Interviewer: The site centres on a phenylalanine in an otherwise acidic stretch of the target, a DUF2283 domain-containing protein from Cyanophyceae. The binder is an antibody Fv, numbered sequentially along each chain.

Target: MDNLKIYHDQQAKTLTIWFDDPQKEFLVDEVEENLSLIKDQQGNIIGIERLNYLGTKLDASKVEFVDF

Starting binder: VH: QVQLVQSGAEVKKPGSSVKVSCKASGGTSYRLVIGWVRQAPGQGLEWVGSVILYDGETNYARKFQGRVTITADKSSNIAYMELTSLRFEDTAVYYCARLTRRSNWPPGRGPVYGIIVWGQGTTVTVSS VL: QSALTQPPSASGSPGQSVTISCTGTYNDVGDLDYVSWYQQHAGKVPKLMIFEASKRPSGVPDRFSGSKSGNTASLTVSGLQAEDEADYYCSSSVNGAISLVFGGGTKLTVL

Folding the sequences together gives this model.
């Protein structure tokens, strides 16, 4: 299927993880400080967005994959 | 889903003030953005201003600066719009609206907003 | 004077298509990729018909469509029906602010 999409907008300081097609975005619902849920028209969560993300530029060598 | 319920109709004299309330209920978000739009009889939609309920941060349309005050009570999820020095041309239906932003926007521009929920409207009539 | 310009009126016969334009001022209006369109029947609350220039909310008939080209967004109503008679407004975000601008509105008459 599709790759896991992780968007880092360095100007906006946001990090977004997508669980579905970004084109389905209808509503960005900020539910906690610095945390938004991205929802489609049916209210399904299709992404999460971290606001005020202060991490450095994404670097695949600094990503840890852990399977349990 | 968030619902917006506004206070009832008002009849006011020229030179007085009006304060309209907008209560947000249902799936309440942490950072709820409420906008205000008015419509005079037979006229188009006109932006008045906005408030972020969490911190009370506002933005006013230039036309209304100096006469409008938009406030928020985050503990009750109520936004208020007060318009002072009322004139006959302020007779209008005043809508509150919930705004959402896009998760992305054009480089160099900042967030892009749109209205997803409208309140039922509050009729304000200014007459002698 | 609005930063979004719409024709004041439009008309068509049942079954025909009508297109309503919304032309932005280059420097004052946000990207027209994020234009919204609202339908308002007399005495009613506006209803969202199109968002993000071309996307249709659930429950809006597919005979309503939106597009953009250059500095102009368009709402097209195909298969025109009597209940489509209403006022139509475009709206866009103002750069750098939590602020919107509306077009002047178009009264659509079904002949």
């Amino acid at each position: 299927m599709d790759n896991l999409k992780i968007y880092h907008d360095q100007q906006a300081k946001t990090l977004t993880i997508w669980f579905d097609d970004p084109q389905k975005e209808f509503l960005v619902d900020e539910v906690e400080e610095n945390l938004s849920l991205i929802k489609d028209q049916q209210g399904n969560i299709i992404g999460i967005e971290r606001l005020n993300y202060l991490g450095t530029k994404l670097d695949a060598s600094k990503v840890e994959f852990v399977d349990f | 889903q968030v619902q917006l319920v506004q206070s009832g109709a008002e009849v006011k004299k020229p030179g007085s003030s009006v304060k309209v309330s907008c209560k947000a209920s249902g799936g309440t978000s942490y950072r709820l953005v409420i906008g205000w739009v008015r419509q005079a009889p037979g006229q188009g939609l006109e932006w008045v201003g906005s408030v972020i309920l969490y911190d009370g941060e506002t933005n006013y349309a230039r036309k209304f600066q100096g006469r409008v005050t938009i406030t928020a009570d985050k503990s009750s999820n109520i936004a208020y719009m007060e318009l002072t020095s009322l004139r006959f041309e302020d007779t209008a239906v005043y809508y509150c609206a919930r705004l959402t932003r896009r998760s992305n926007w054009p480089p160099g521009r900042g967030p892009v907003y749109g209205i997803i929920v409208w309140g039922q409207g509050t009729t304000v009539t200014v007459s002698s | 004077q609005s930063a979004l310009t719409q024709p004041p009126s439009a008309s068509g016969s049942p079954g025909q298509s009508v297109t309503i334009s919304c032309t932005g001022t280059y420097n004052d209006v946000g990207d027209l990729d994020y234009v919204s369109w609202y339908q308002q029947h007399a005495g009613k609350v506006p209803k969202l018909m199109i968002f993000e220039a071309s996307k249709r909310p659930s429950g809006v008939p597919d005979r309503f469509s939106g597009s953009k080209s250059g500095n102009t967004a368009s709402l097209t109503v195909s298969g025109l029906q009597a209940e489509d008679e209403a006022d139509y407004y475009c709206s866009s975000s103002v750069n750098g602010a939590i602020s919107l601008v509306f077009g002047g509105g178009t009264k659509l008459t079904v002949l």

How does the antibody meet that residue, F26?

Designer: Light-chain F51 lies against it, while heavy-chain CDR-H3 runs alongside. Every structure here, and every verdict on whether binding rises, falls or holds, comes from computation rather than measurement.

Interviewer: Heavy-chain R31 forms a salt bridge with target E30, and R102 hydrogen-bonds to the target's F26 backbone. What is the expected affinity change with R31K and R102K?

Designer: An increase, making this variant the incumbent. K31 still touches E30 without the bridge, while K102 pairs with target E25. That new charge pair may help, though the changes are not separated.

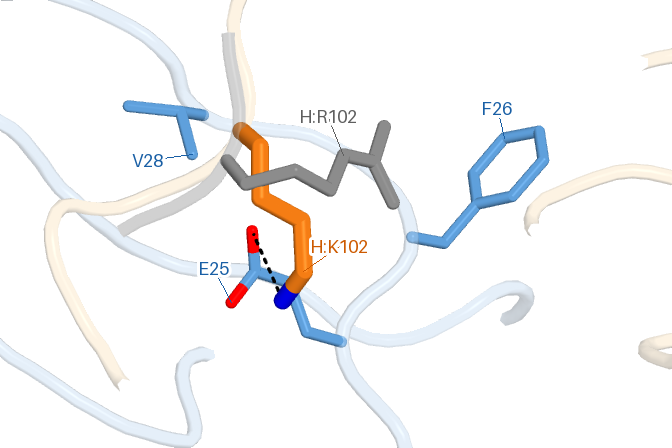
Heavy-chain R102K near E25, F26 and V28, with the old side chain gray, the new one orange and target residues blue. Only one of the repeated predictions is pictured each time, with dashes for its possible hydrogen bonds; only those that persist from model to model count as bonds in the text.

Interviewer: Heavy-chain S103 touches target E25 and I38, heavy-chain N104 hydrogen-bonds to D9, T14 and E49, and light-chain F51 meets F26. Could S103F, N104Y and F51H tighten the hold?

Designer: No, the predicted hold is far looser, and the antibody cannot be placed reliably. Large rings may crowd the CDR-H3 tip, but any of these changes could be responsible.

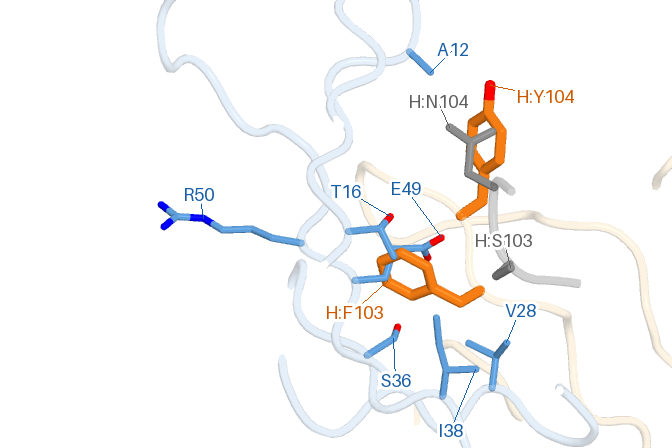
Heavy-chain S103F and N104Y laid onto the earlier pose, near target A12, T16, I38 and E49.

Interviewer: Heavy-chain R101 pairs with target E49. With R101L, plus N104Y at that hydrogen-bonding position, does the antibody hold on as well as before?

Designer: No, much less well in the prediction, again without a trustworthy pose. Tyrosine is common to both variants and so is suspect, but leucine also removes a charge pair.

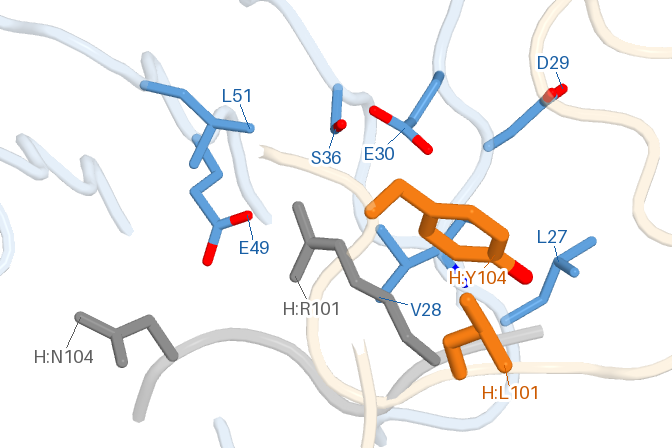
Heavy-chain R101L and N104Y laid onto the earlier pose, near target V28, S36, E49 and L51.

Interviewer: Light-chain P57 only grazes target Q41. Briefly, P57A and binding?

Designer: It improves predicted binding and is carried forward. Alanine also just grazes Q41, but light-chain F51 and S58 now rest against that residue, although S58 loses its side-chain hydrogen bonds. Removing proline may let CDR-L2 settle differently.

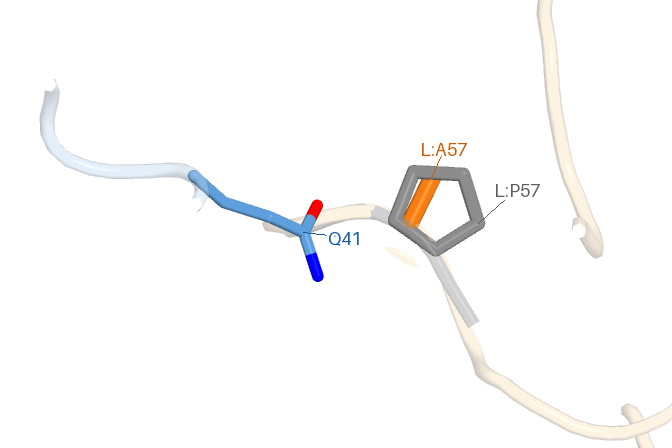
Light-chain P57A beside target Q41.

Interviewer: Heavy-chain S103 hydrogen-bonds to target E25 and touches I38. What affinity change is expected from S103R?

Designer: A decrease. Arginine reaches target T16, W18 and E49, but the side-chain bond to E25 goes, and neighbouring N104 loses T14 and E49. The longer residue probably disturbs the loop tip.

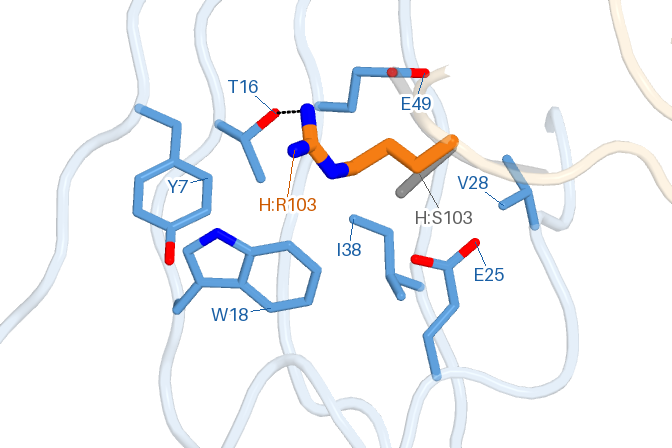
Heavy-chain S103R among target T16, W18, E25, I38 and E49.

Interviewer: Light-chain F51 touches target F26 and Q41, and light-chain E52 brushes E25. Could F51I with E52R give a tighter hold?

Designer: No, a much looser one is predicted. I51 keeps only F26, R52 bonds to the backbone of target Q23 and E25, and heavy-chain K102 loses E25. The lost ring or the broken charge pair could account for it.

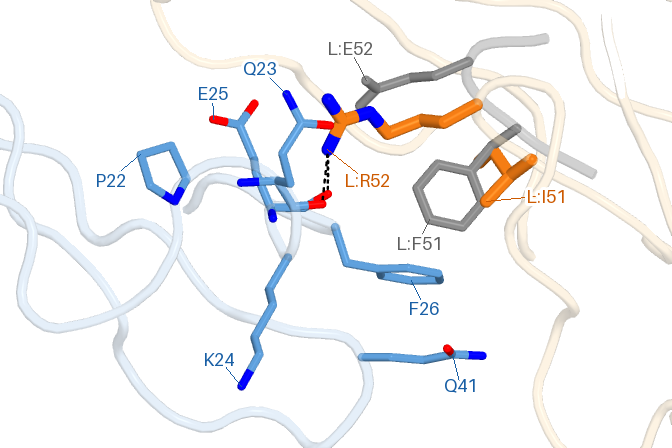
Light-chain F51I and E52R near target Q23, E25, F26 and Q41.

Interviewer: Heavy-chain G114 makes no lasting target contact. Does the G114R variant hold on as well?

Designer: Yes, and even better by prediction, so it becomes the incumbent. Arginine lies against target F26 and hydrogen-bonds to its backbone. Its length and polar tip apparently reach a surface that glycine leaves unused.

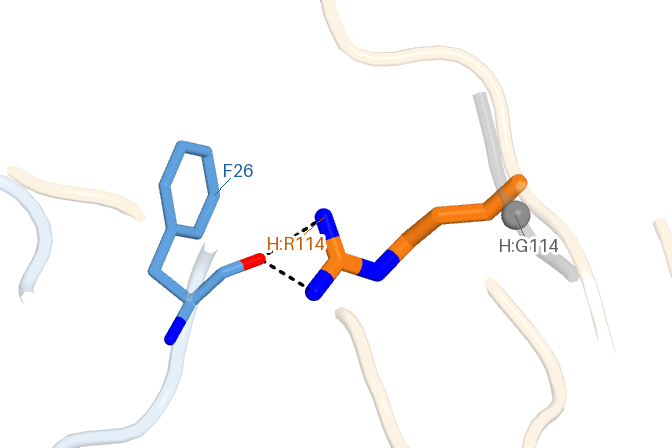
Heavy-chain G114R beside target F26.

Interviewer: Back to heavy-chain R101 and its salt bridge with target E49. R101M and binding?

Designer: It impairs predicted binding. Methionine merely skims target E25 and V28, and heavy-chain N104 loses T14. The charge pair probably helps anchor the loop, which also fits the leucine variant.

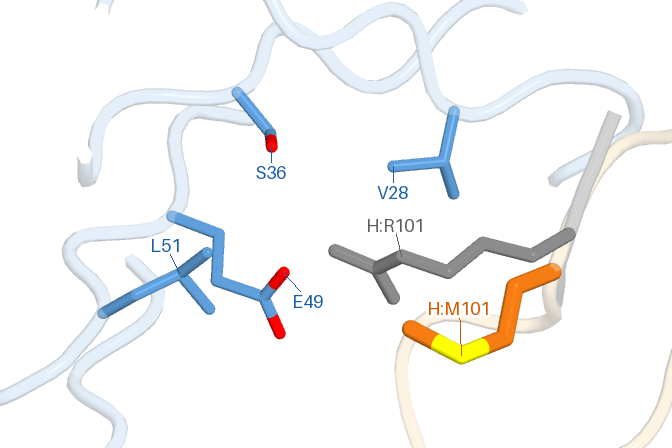
Heavy-chain R101M near target V28, S36, E49 and L51.

Interviewer: Light-chain F51 still meets target F26 and Q41. What is the expected affinity change for F51L?

Designer: A decrease. Leucine loses Q41 and hardly reaches F26, and heavy-chain R114 stops resting on F26 too. The flat ring seems to support this patch in a way a branched side chain cannot.

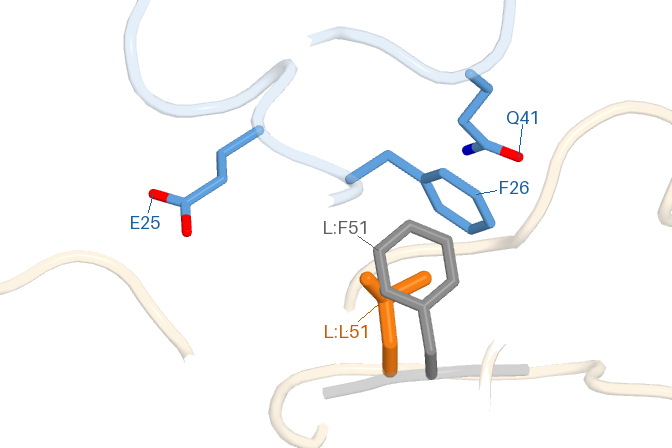
Light-chain F51L near target E25, F26 and Q41.

Interviewer: Heavy-chain N104 bonds to target T14 and E49, while light-chain A97 has no steady partner. Could N104H with A97K tighten the hold?

Designer: No, the modelled hold stays similar, and the incumbent remains. Histidine keeps those bonds and adds target D9, while K97 finds no partner.

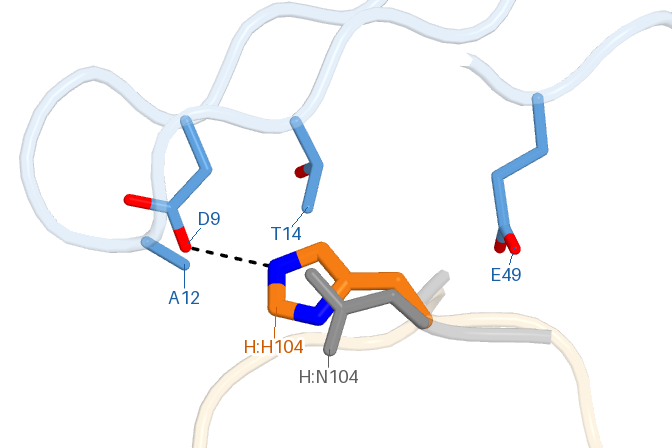
Heavy-chain N104H near target D9, A12, T14 and E49.

Interviewer: With N104H alone replacing that asparagine at T14 and E49, does the antibody hold on as well?

Designer: Yes, about as well in the prediction, so it is not adopted. Histidine hydrogen-bonds to D9 instead of T14 and keeps the backbone bond to E49. It looks like an even trade between polar side chains.

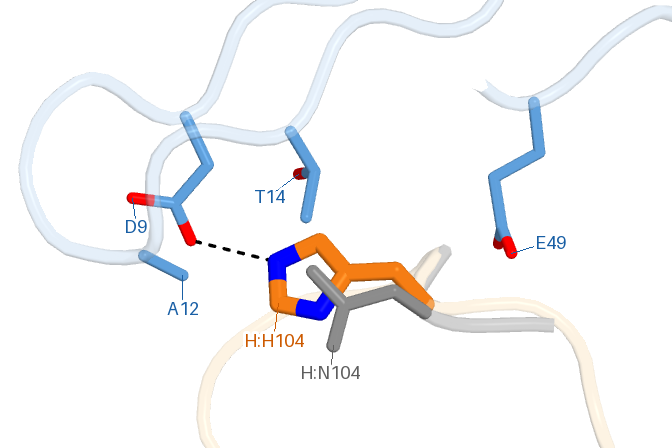
Heavy-chain N104H on its own, beside target D9, A12, T14 and E49.

Interviewer: Now N104H, at the same T14 and E49 contact, joins heavy-chain V33I and light-chain D33N, where neither old residue steadily touches the target. The effect on binding?

Designer: A predicted improvement, and all three are kept. H104 bonds to D9, T14 and E49, while I33 and N33 make no lasting contact. Since histidine alone is neutral, its companions probably contribute, perhaps through loop shape or reduced negative charge. The contacts do not explain it.

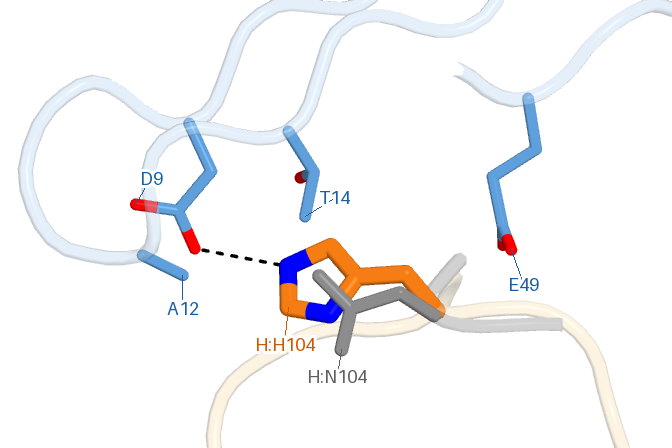
Heavy-chain N104H in the combined variant, near target D9, A12, T14 and E49.

Interviewer: Heavy-chain R98 pairs with target D29, S103 touches E25 and I38, and R114 meets F26. What affinity change is expected from R98D, S103H and R114V?

Designer: A large decrease. H103 gains target V28 and E49, but D98 and V114 lose contact, and heavy-chain K102 loses E25. An acid near D29 is plausibly repelled, though the blame cannot be divided.

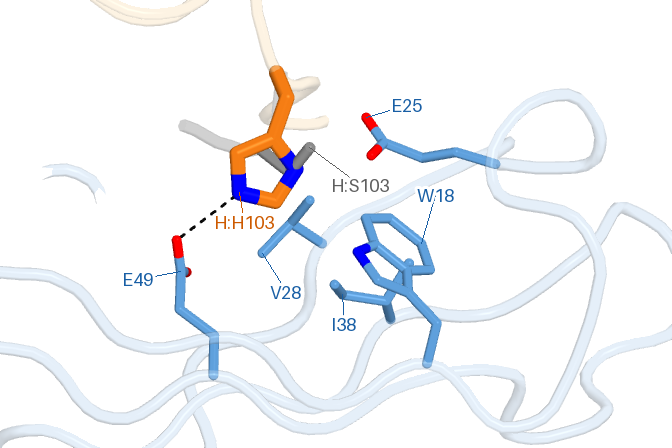
Heavy-chain S103H among target W18, E25, V28, I38 and E49.

Interviewer: Heavy-chain K31 touches target E30, and R114 lies on F26. Could the reversions K31R and R114G tighten the hold?

Designer: No, it is predicted to be far looser. R31 regains its salt bridge, but glycine abandons F26. Given the earlier gain from G114R alone, that loss is the likelier cause.

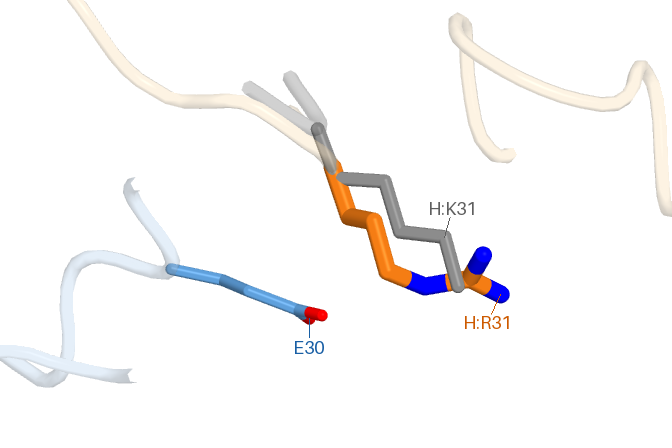
Heavy-chain K31R beside target E30.

Interviewer: Heavy-chain K31 meets target E30, light-chain F51 meets F26 and Q41, and light-chain A57 grazes Q41. With K31Q, F51L and A57F, does the antibody hold on as well?

Designer: No, far less well in the model. Q31 keeps E30, and both L51 and F57 touch F26, but heavy-chain R98 loses D29 and T100 loses its bond to V28. F51L is unfavourable alone, and the others may compound it.

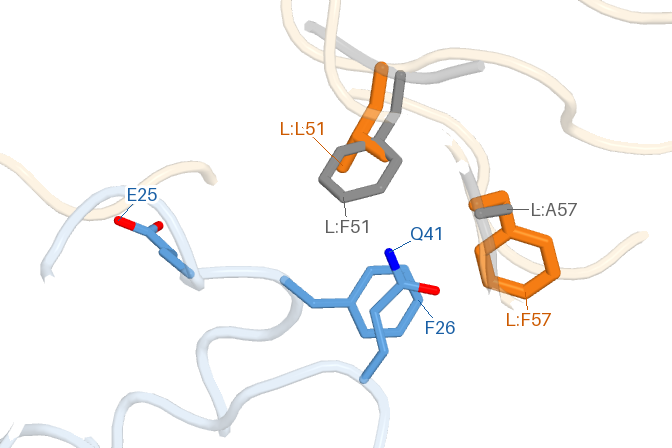
Light-chain F51L and A57F near target E25, F26 and Q41.

Interviewer: Which design comes out best?

Designer: The one with heavy-chain R31K, V33I, R102K, N104H and G114R, and light-chain D33N and P57A. Its predicted binding is far better than at the start, with a confidently modelled interface.

Final binder: VH: QVQLVQSGAEVKKPGSSVKVSCKASGGTSYKLIIGWVRQAPGQGLEWVGSVILYDGETNYARKFQGRVTITADKSSNIAYMELTSLRFEDTAVYYCARLTRKSHWPPGRGPVYRIIVWGQGTTVTVSS VL: QSALTQPPSASGSPGQSVTISCTGTYNDVGDLNYVSWYQQHAGKVPKLMIFEASKRASGVPDRFSGSKSGNTASLTVSGLQAEDEADYYCSSSVNGAISLVFGGGTKLTVL

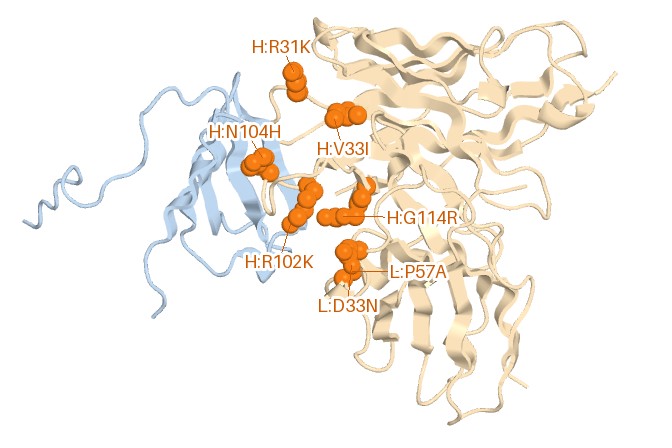
The whole final complex, with the target pale blue, the binder pale orange and side chains differing from the start as orange spheres.

Interviewer: So what does this target want?

Designer: The predictions favour positive side chains at heavy-chain 98, 101 and 102, facing target D29, E49 and E25. Around target F26, they favour phenylalanine at light-chain 51 and arginine at heavy-chain 114, with alanine over proline at light-chain 57 near Q41. The CDR-H3 tip does best with a small serine at 103 and a polar asparagine or histidine at 104. Heavy-chain Y30 and W105, never varied, supply broad contacts with target E30 to E33 and around Y7 and W18.

They argue against removing those positive charges, replacing the light-chain F51 ring, or adding bulk at heavy-chain 103, and tyrosine at 104 remains suspect. An added contact seems to count for little when it displaces its neighbours.